# Tuning a nanobody against a Paenibacillus BC1872 family protein

Target, a BC1872 family protein from Paenibacillus (possibly a single domain of it): MNRDEVIAKWNSMSPREWDAWVGETVLNMKPGYNKNLNRHGWTTGERRWSSSIPGFTKDISAAWEVLKKFKTYQITYSESGFSHSGMEYRVIVGRNQDVAYSDIETEAICLAALIAVLTQGEGITE

Starting nanobody, numbered sequentially rather than by an antibody scheme: QVQLVESGGGLVQVGGSLRLSCVVSGSIFSNRAVGWYRQAPGKRREMVADIAPSGNTYYAGSVKGRFTISRDNAKKTSYLQMNNVKPEDTGVYYCRLYSTRSYWGQGTQVTVSS

The predicted pose of the binder on its target:
């Protein structure tokens, strides 16, 4: 996907859908059925299971786990908003300097991470 | 240019029902999710329910089975039907339009009395 496609998909989703998308895409969490508990839930690549997805876009502690997947990151706040977007938070992640804006910090973190992962290996950005 | 206006708040007795409305000005309503949040005195604002453009819904555990969120795209309106209300449902209820930029209403007060 290119950056504009990631943003368009984000704008069509609810926060629950954002959290699932982040968990699957950035943290390699997968939907799974736990036979021992007779419940649907989520697994990580480390064979851990949980009955719920973390609130990556709502809880700063959960969003921090997303951000820590990148070796470099920058969070910038501007009370008056960034001039192009008018949004108060800018998050930049990774070596490719993938950027997202939001008026909510946790959402900017998650969107920047999704852009970084989903645009990786794409040959054309326009 | 996008404005959200909540209505339908007020006083309701424990076990009673109340329906909140959120009217959204602007064409972006039909392709955005809508959420309802509430804030009790001394507490942080919390999500109550949301509804995707597809009609898929999600509820906080504290209201599941008692509240129903819906949307009418023709009227650019989301509804929150509150049934079997409890004292802990007291607070200011806000609607939110989800996007990279959040849009919020100004809120409507719900007070549950015994």
């Amino acid at each position: 996907m290119n950056r504009d496609e990631v943003i368009a998909k984000w704008n069509s989703m609810s926060p629950r859908e954002w959290d699932a998308w982040v968990g699957e895409t950035v943290l390699n969490m997968k939907p799974g059925y736990n036979k021992n508990l007779n419940r649907h839930g989520w697994t990580t690549g480390e064979r851990r299971w949980s009955s719920s997805i973390p609130g990556f876009t709502k809880d700063i502690s959960a969003a921090w786990e997303v951000l820590k997947k990148f070796k470099t990151y920058q969070i910038t706040y501007s009370e008056s908003g960034f001039s192009h977007s008018g949004m108060e938070y800018r998050v930049i992640v990774g070596r490719n300097q993938d950027v997202a804006y939001s008026d909510i910090e946790t959402e900017a973190i998650c969107l920047a991470a999704l852009i970084a992962v989903l645009t990786q290996g794409e040959g054309i950005t326009e | 240019q996008v404005q959200l206006v909540e209505s339908g708040g007020g006083l309701v007795q424990v076990g009673g029902s109340l329906r909140l409305s959120c009217v959204v000005s602007g064409s972006i309503f039909s392709n955005r999710a809508v959420g309802w949040y509430r804030q009790a005195p001394g507490k942080r604002r919390e999500m109550v329910a949301d509804i995707a453009p597809s009609g898929n819904t999600y509820y906080a555990g504290s209201v599941k089975g008692r509240f129903t969120i819906s949307r009418d795209n023709a009227k650019k309106t989301s509804y929150l039907q509150m049934n079997n209300v409890k004292p802990e449902d007291t607070g200011v209820y806000y609607c939110r339009l989800y996007s990279t930029r959040s849009y919020w209403g100004q809120g409507t007060q719900v007070t549950v009395s015994s």

Nothing here rests on binding measurements, as every structure and effect is a computed prediction.

## 1. T57H/Y58D/R96N

In CDR2 of the starting nanobody, our first parent, T57 grazes target R16 and Y58 lies against it. In CDR3, R96 forms a salt bridge with target E107.

This candidate is predicted to weaken binding and is set aside. It has no reliable placement on the target. Aspartate might seem a natural partner for R16, but any attraction probably fails to repay the loss of a ring and a salt bridge.

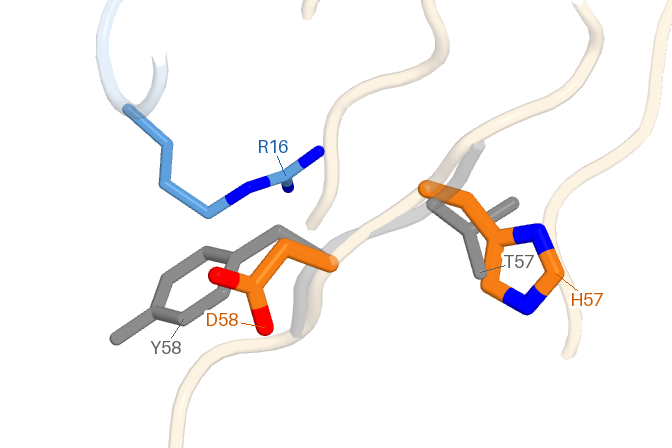
Y58D and T57H near target R16, with the candidate overlaid on the parent's pose (old side chains gray, new ones orange, target residues blue). Here and below, any dashes link polar atoms that lie close in one sampled model; the description keeps to bonds found in a majority of the models.

## 2. D50N/T100G

D50 in CDR2 brushes target S14 and P15, while T100 in CDR3 hydrogen-bonds through its backbone to target N11.

The pair is predicted to weaken binding, so the parent stays. The binding mode becomes uncertain. Glycine can still make backbone hydrogen bonds, but its flexibility may loosen the loop. Removing the charge at 50 could also contribute.

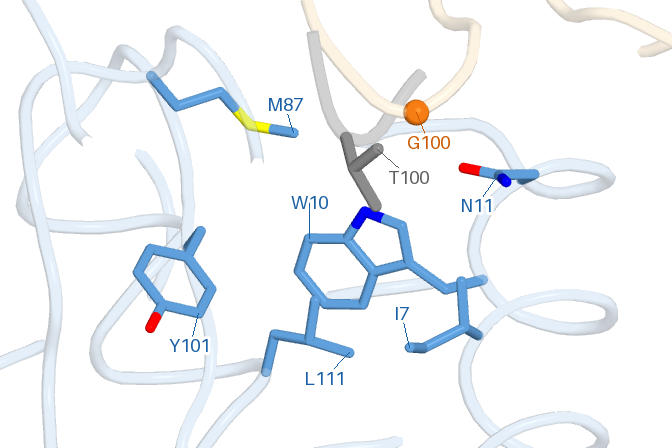
T100G near target I7, N11 and L111, with the candidate superimposed on the parent's pose.

## 3. R32L/S99G

R32 in CDR1 rests on target N11. S99 in CDR3 makes only light contact with target W10, N11 and W18.

Predicted binding is essentially unchanged, and neither substitution is kept. L32 only skims N11, and G99 retains the serine's faint contacts. Either both changes matter little here, or they offset each other.

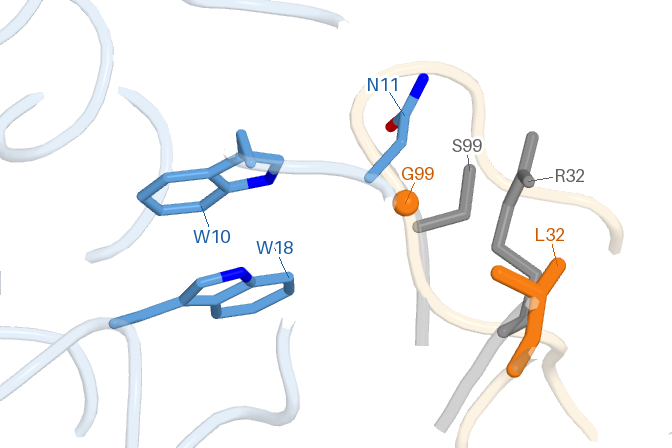
S99G and R32L beside target W10, N11 and W18.

## 4. N56S/Y98S/S102A

N56 in CDR2 has no lasting contact with the target. In CDR3, Y98 sits against target P15 and W18, and S102 hydrogen-bonds to target D103 through both backbone and side chain.

Together these are predicted to weaken binding and are dropped. No dependable pose emerges. Serine cannot cover a proline and a tryptophan as tyrosine does, and alanine lacks the hydroxyl that met D103, so either loss could be responsible.

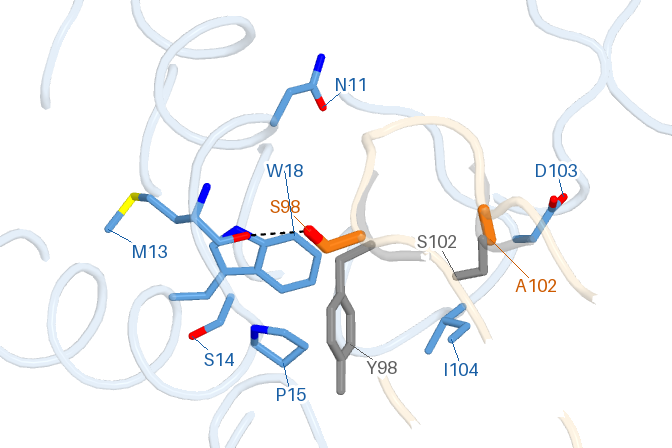
Y98S and S102A with target P15, W18 and D103.

## 5. Y98W/S99Y

These CDR3 neighbors share a patch: Y98 leans on target P15 and W18, while S99 just reaches target W10, N11 and W18.

Enlarging both is predicted to weaken binding, and the parent stands. The complex cannot be modelled with confidence. Aromatic rings often suit tryptophan-rich surfaces, but there may be too little room for this much bulk.

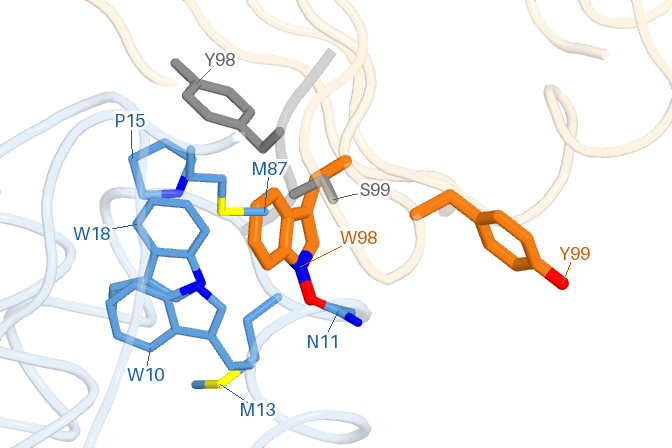
Y98W and S99Y near target W10, N11, P15 and W18.

## 6. I28T/Y58F/T100Q

I28 in CDR1 makes no consistent target contact. Y58 lies against target R16, and T100 has its backbone hydrogen bond to target N11.

The combination is predicted to strengthen binding and becomes the parent. T28 stays clear of the target, and F58 still lies on R16. Q100 keeps the N11 bond, reaches target M87 and L111, and hydrogen-bonds to the backbone of target Y101.

Glutamine's methylenes can meet nonpolar residues while its amide finds a polar partner. That makes it a plausible contributor, although the three substitutions are not separated.

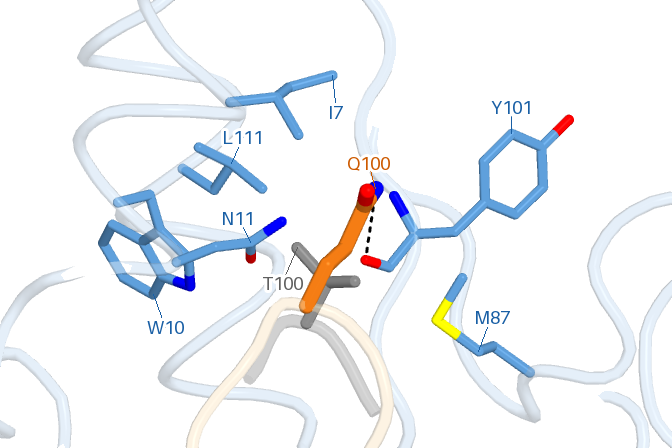
T100Q among target N11, M87, Y101 and L111.

## 7. F58S/R96N

F58 covers part of target R16, and R96 pairs with target E107.

This candidate is predicted to weaken binding sharply and is discarded, with no trustworthy pose to inspect. As in candidate 1, a ring and a salt bridge disappear together. One or both probably matter, but their shares are unknown.

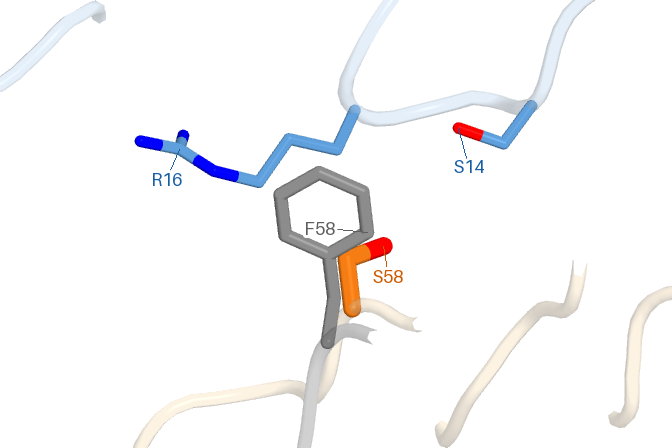
F58S beside target S14 and R16.

## 8. Y98L/S99L

Y98 contacts target P15 and W18, and in this parent S99 sits against target N11.

The two leucines are predicted to weaken binding greatly and are not kept. The nanobody's position becomes unclear. Hydrophobicity alone seems insufficient: leucine lacks the flat face of Y98, and at 99 it may crowd the target helix.

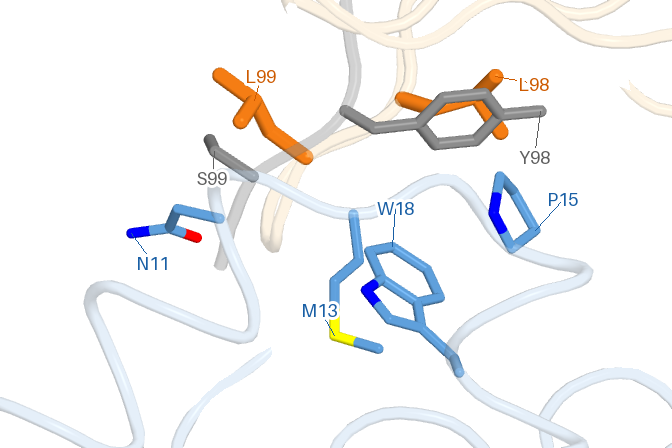
Y98L and S99L near target N11, P15 and W18.

## 9. Q100Y

Q100 contacts target M87 and L111 and hydrogen-bonds to target N11 and the backbone of target Y101.

On its own, this substitution is predicted to weaken binding severely, so glutamine stays. No convincing complex is modelled. A rigid ring probably fits poorly where a slender, flexible side chain could thread between neighbors.

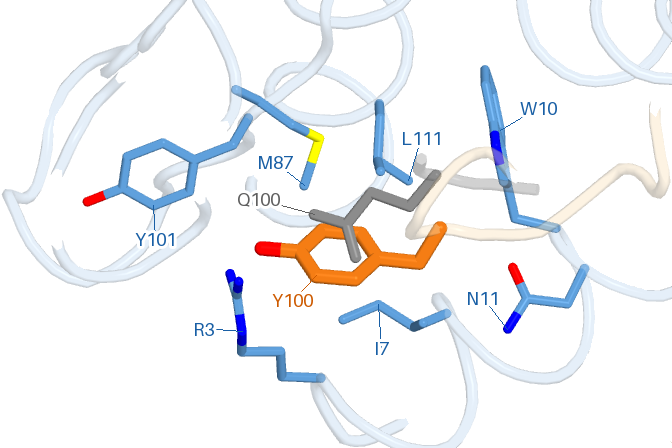
Q100Y surrounded by target I7, N11, M87, Y101 and L111.

## 10. D50Y/S102K

D50 lightly contacts target S14 and P15. Nanobody S102 rests on target D103 and hydrogen-bonds to it through the backbone.

Binding is predicted to weaken substantially, leaving the parent in place. Lysine looks complementary to target D103 and E107, but no credible pose supports such a pairing. Both new side chains are larger, and either could obstruct a close approach.

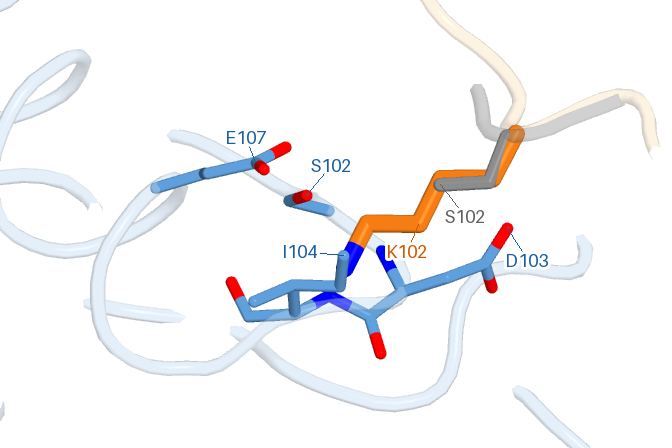
S102K near target D103 and E107, with the candidate placed on the parent's pose.

## 11. R32Y/F58Y

R32 now only grazes target N11, while F58 lies on target R16.

The two tyrosines are predicted to weaken binding and are dropped. Y32 makes fuller contact with N11, and Y58 still meets R16. However, nanobody S99 loses its packing on N11, and R101 loses a hydrogen bond to the backbone of target S85. A local gain may be displacing CDR3, though the added hydroxyl at 58 could also play a part.

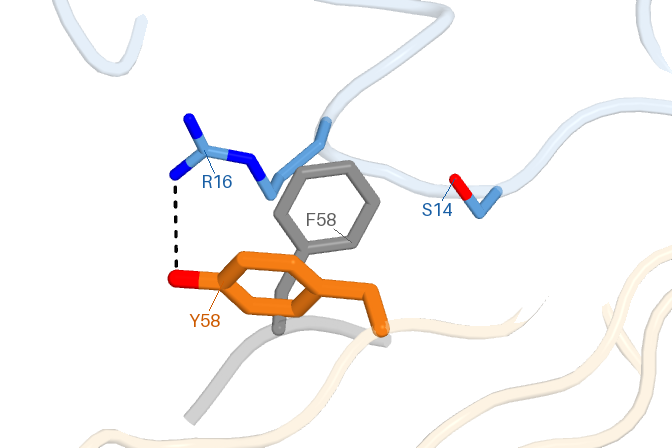
F58Y with target S14 and R16.

## 12. Q100D

The parent's Q100 links target N11, M87, Y101 and L111.

Aspartate is predicted to weaken binding drastically and is rejected. The pose is no longer well defined. This shorter side chain would probably put a negative charge among nonpolar residues while falling short of the Y101 backbone.

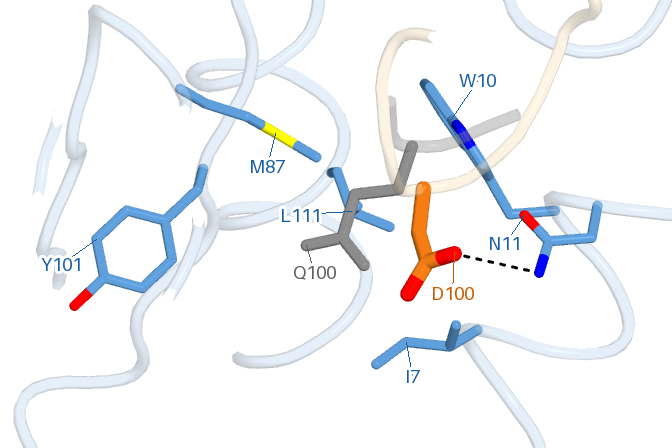
Q100D among target N11, M87, Y101 and L111.

## 13. R32F/R101T

R32 skims target N11. R101 in CDR3 lies along the target's G86 and M87 and hydrogen-bonds to the backbone of target S85.

This pair is predicted to weaken binding by a wide margin, and the parent is retained. The docking is too uncertain to read. Threonine lacks arginine's reach and charge, which is a plausible cause, but a ring at 32 also featured in candidate 11.

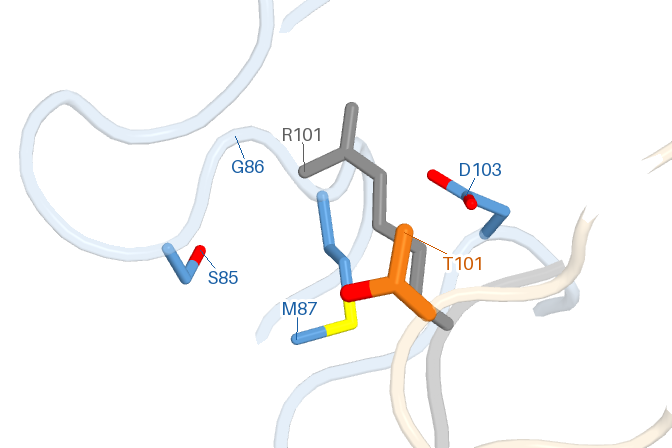
R101T near target S85, G86, M87 and D103, with the candidate overlaid on the parent's pose.

## 14. S99G

S99 sits against target N11, between the contacts made by nanobody Y98 and Q100.

Removing its side chain is predicted to strengthen binding, giving a new parent. G99 makes only glancing contacts with target W10, N11, W18 and E107, so the contacts do not explain the gain. Glycine may relieve crowding or allow a better backbone conformation. The same substitution gave no net benefit in candidate 3, where it came with R32L on a different parent.

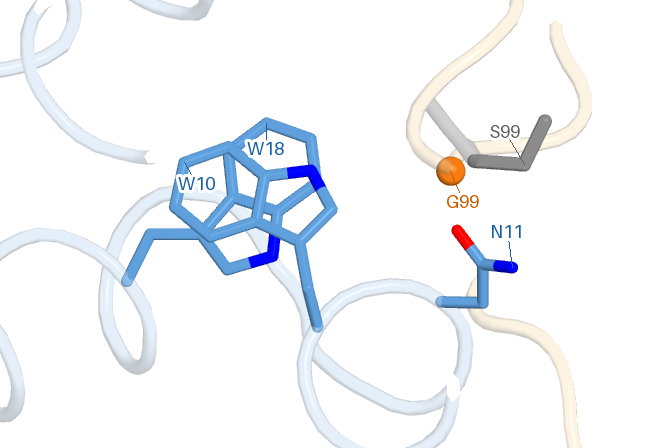
S99G beside target W10, N11 and W18.

## 15. F58P/R101K

F58 rests on target R16. In this parent, R101 contacts target M87, hydrogen-bonds to the backbone of target S85 and G86, and forms a salt bridge with target D103.

The candidate is predicted to strengthen binding, and both substitutions carry forward. P58 still contacts R16. K101 gives up the hydrogen bonds to S85 and G86 but keeps M87 and D103, and nanobody S54 gains a hydrogen bond to target E17.

Which substitution helps is unclear, but neither an aromatic ring at 58 nor arginine's hydrogen bonds at 101 appear indispensable.

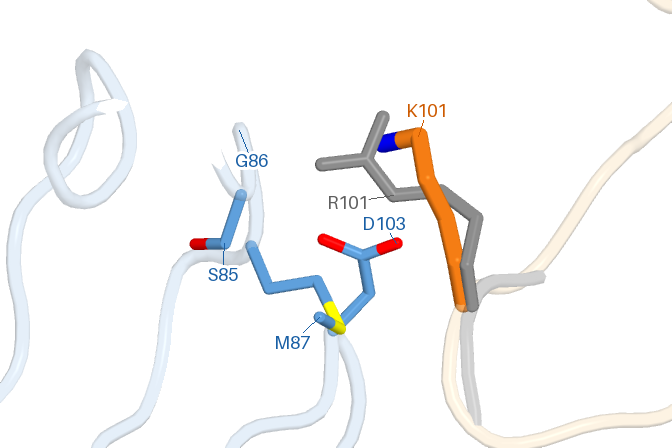
R101K with target S85, G86, M87 and D103.

## 16. Q100T/K101L/S102N

Q100 contacts target M87 and L111 and hydrogen-bonds to target N11, Y101 and S102. K101 meets target M87 and pairs with target D103, while the nanobody's own S102 brushes target D103 and E107.

Changing all three is predicted to weaken binding heavily, so the parent stays. T100 keeps the N11 bond and contacts target I7 and L111, but loses M87, Y101 and S102. L101 retains M87 without the salt bridge.

There are gains too: N102 hydrogen-bonds to D103 and E107, and nanobody A33 and P53 meet target M13 and S12, respectively. These apparently cannot make up for the lost reach at 100 and charge at 101.

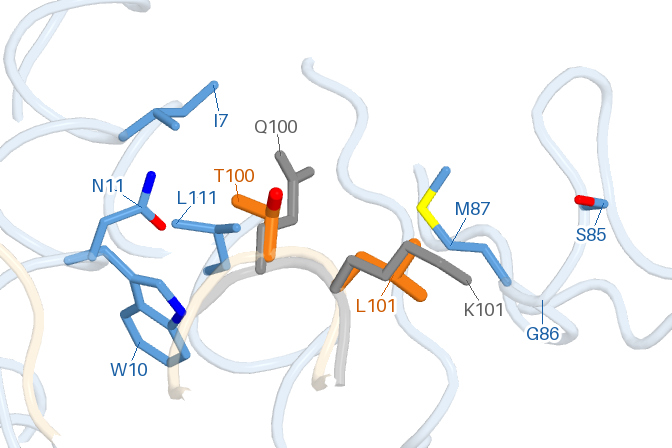
Q100T and K101L near target I7, N11, M87 and L111.

## 17. P53A/P58F

Of these two CDR2 prolines, P53 hardly reaches target S12, and P58 lies against target R16.

Replacing them is predicted to strengthen binding, and the candidate is kept. A53 rests on S12 and forms a backbone-to-backbone hydrogen bond with it, plausibly using the amide hydrogen that proline lacks. F58 spreads across target S14, R16 and E17.

Nanobody A33 moves from target S14 to M13 and gains a backbone-to-backbone bond with target N11, while D50 settles against S14. The S54 bond to target E17 and the Q100 bond to target Y101 are lost. The nanobody seems to reseat along this stretch of the target, though neither substitution can be credited alone.

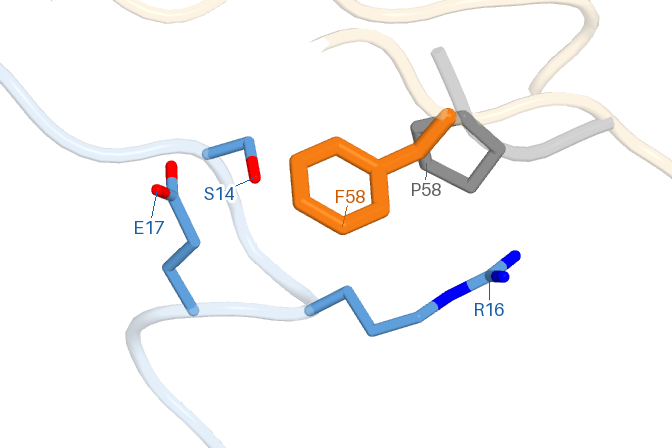
P58F against target S14, R16 and E17.

## The resulting design

Candidate 17 is the best overall, carrying I28T/P53A/Y58F/S99G/T100Q/R101K. Its interface is modelled with confidence, and it is predicted to bind far more strongly than the starting nanobody.

Final sequence: QVQLVESGGGLVQVGGSLRLSCVVSGSTFSNRAVGWYRQAPGKRREMVADIAASGNTFYAGSVKGRFTISRDNAKKTSYLQMNNVKPEDTGVYYCRLYGQKSYWGQGTQVTVSS

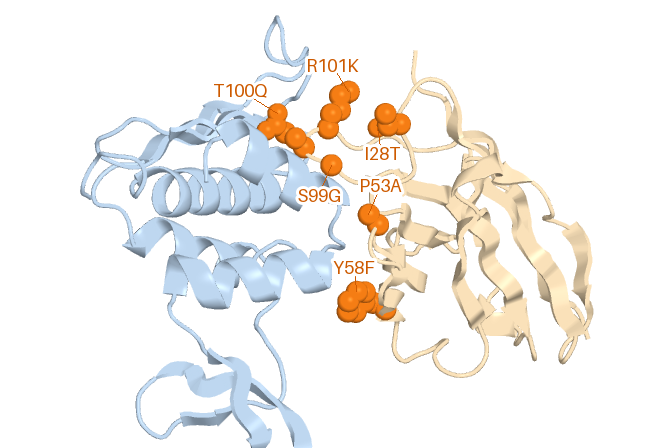
The final complex, with the target pale blue, the nanobody pale orange and side chains that differ from the start shown as orange spheres.

## What the predictions favor

In CDR3, the predictions favor a slender, neutral glutamine at 100, contacting target I7, M87 and L111 while its backbone bonds to target N11. Glycine suits 99, and Y98 covers target P15 and W18. Long, positive side chains at 96 and 101 pair with target E107 and D103, respectively, with K101 also resting on target M87.

In CDR1 and CDR2, the favored design has small alanines at 33 and 53, whose backbones bond to target N11 and S12. Position 58 offers a nonpolar surface to target R16, with phenylalanine covering more than proline. Around it, D50 meets target S14, N56 hydrogen-bonds to target E17, and the Y59 backbone bonds to R16.

The clearest things to avoid are tyrosine and aspartate at 100, each tested alone. Evidence from combined substitutions also argues against bulk at 99, rings at 32, small polar residues at 58, replacing Y98 or D50, and removing the positive charge at 96 or 101.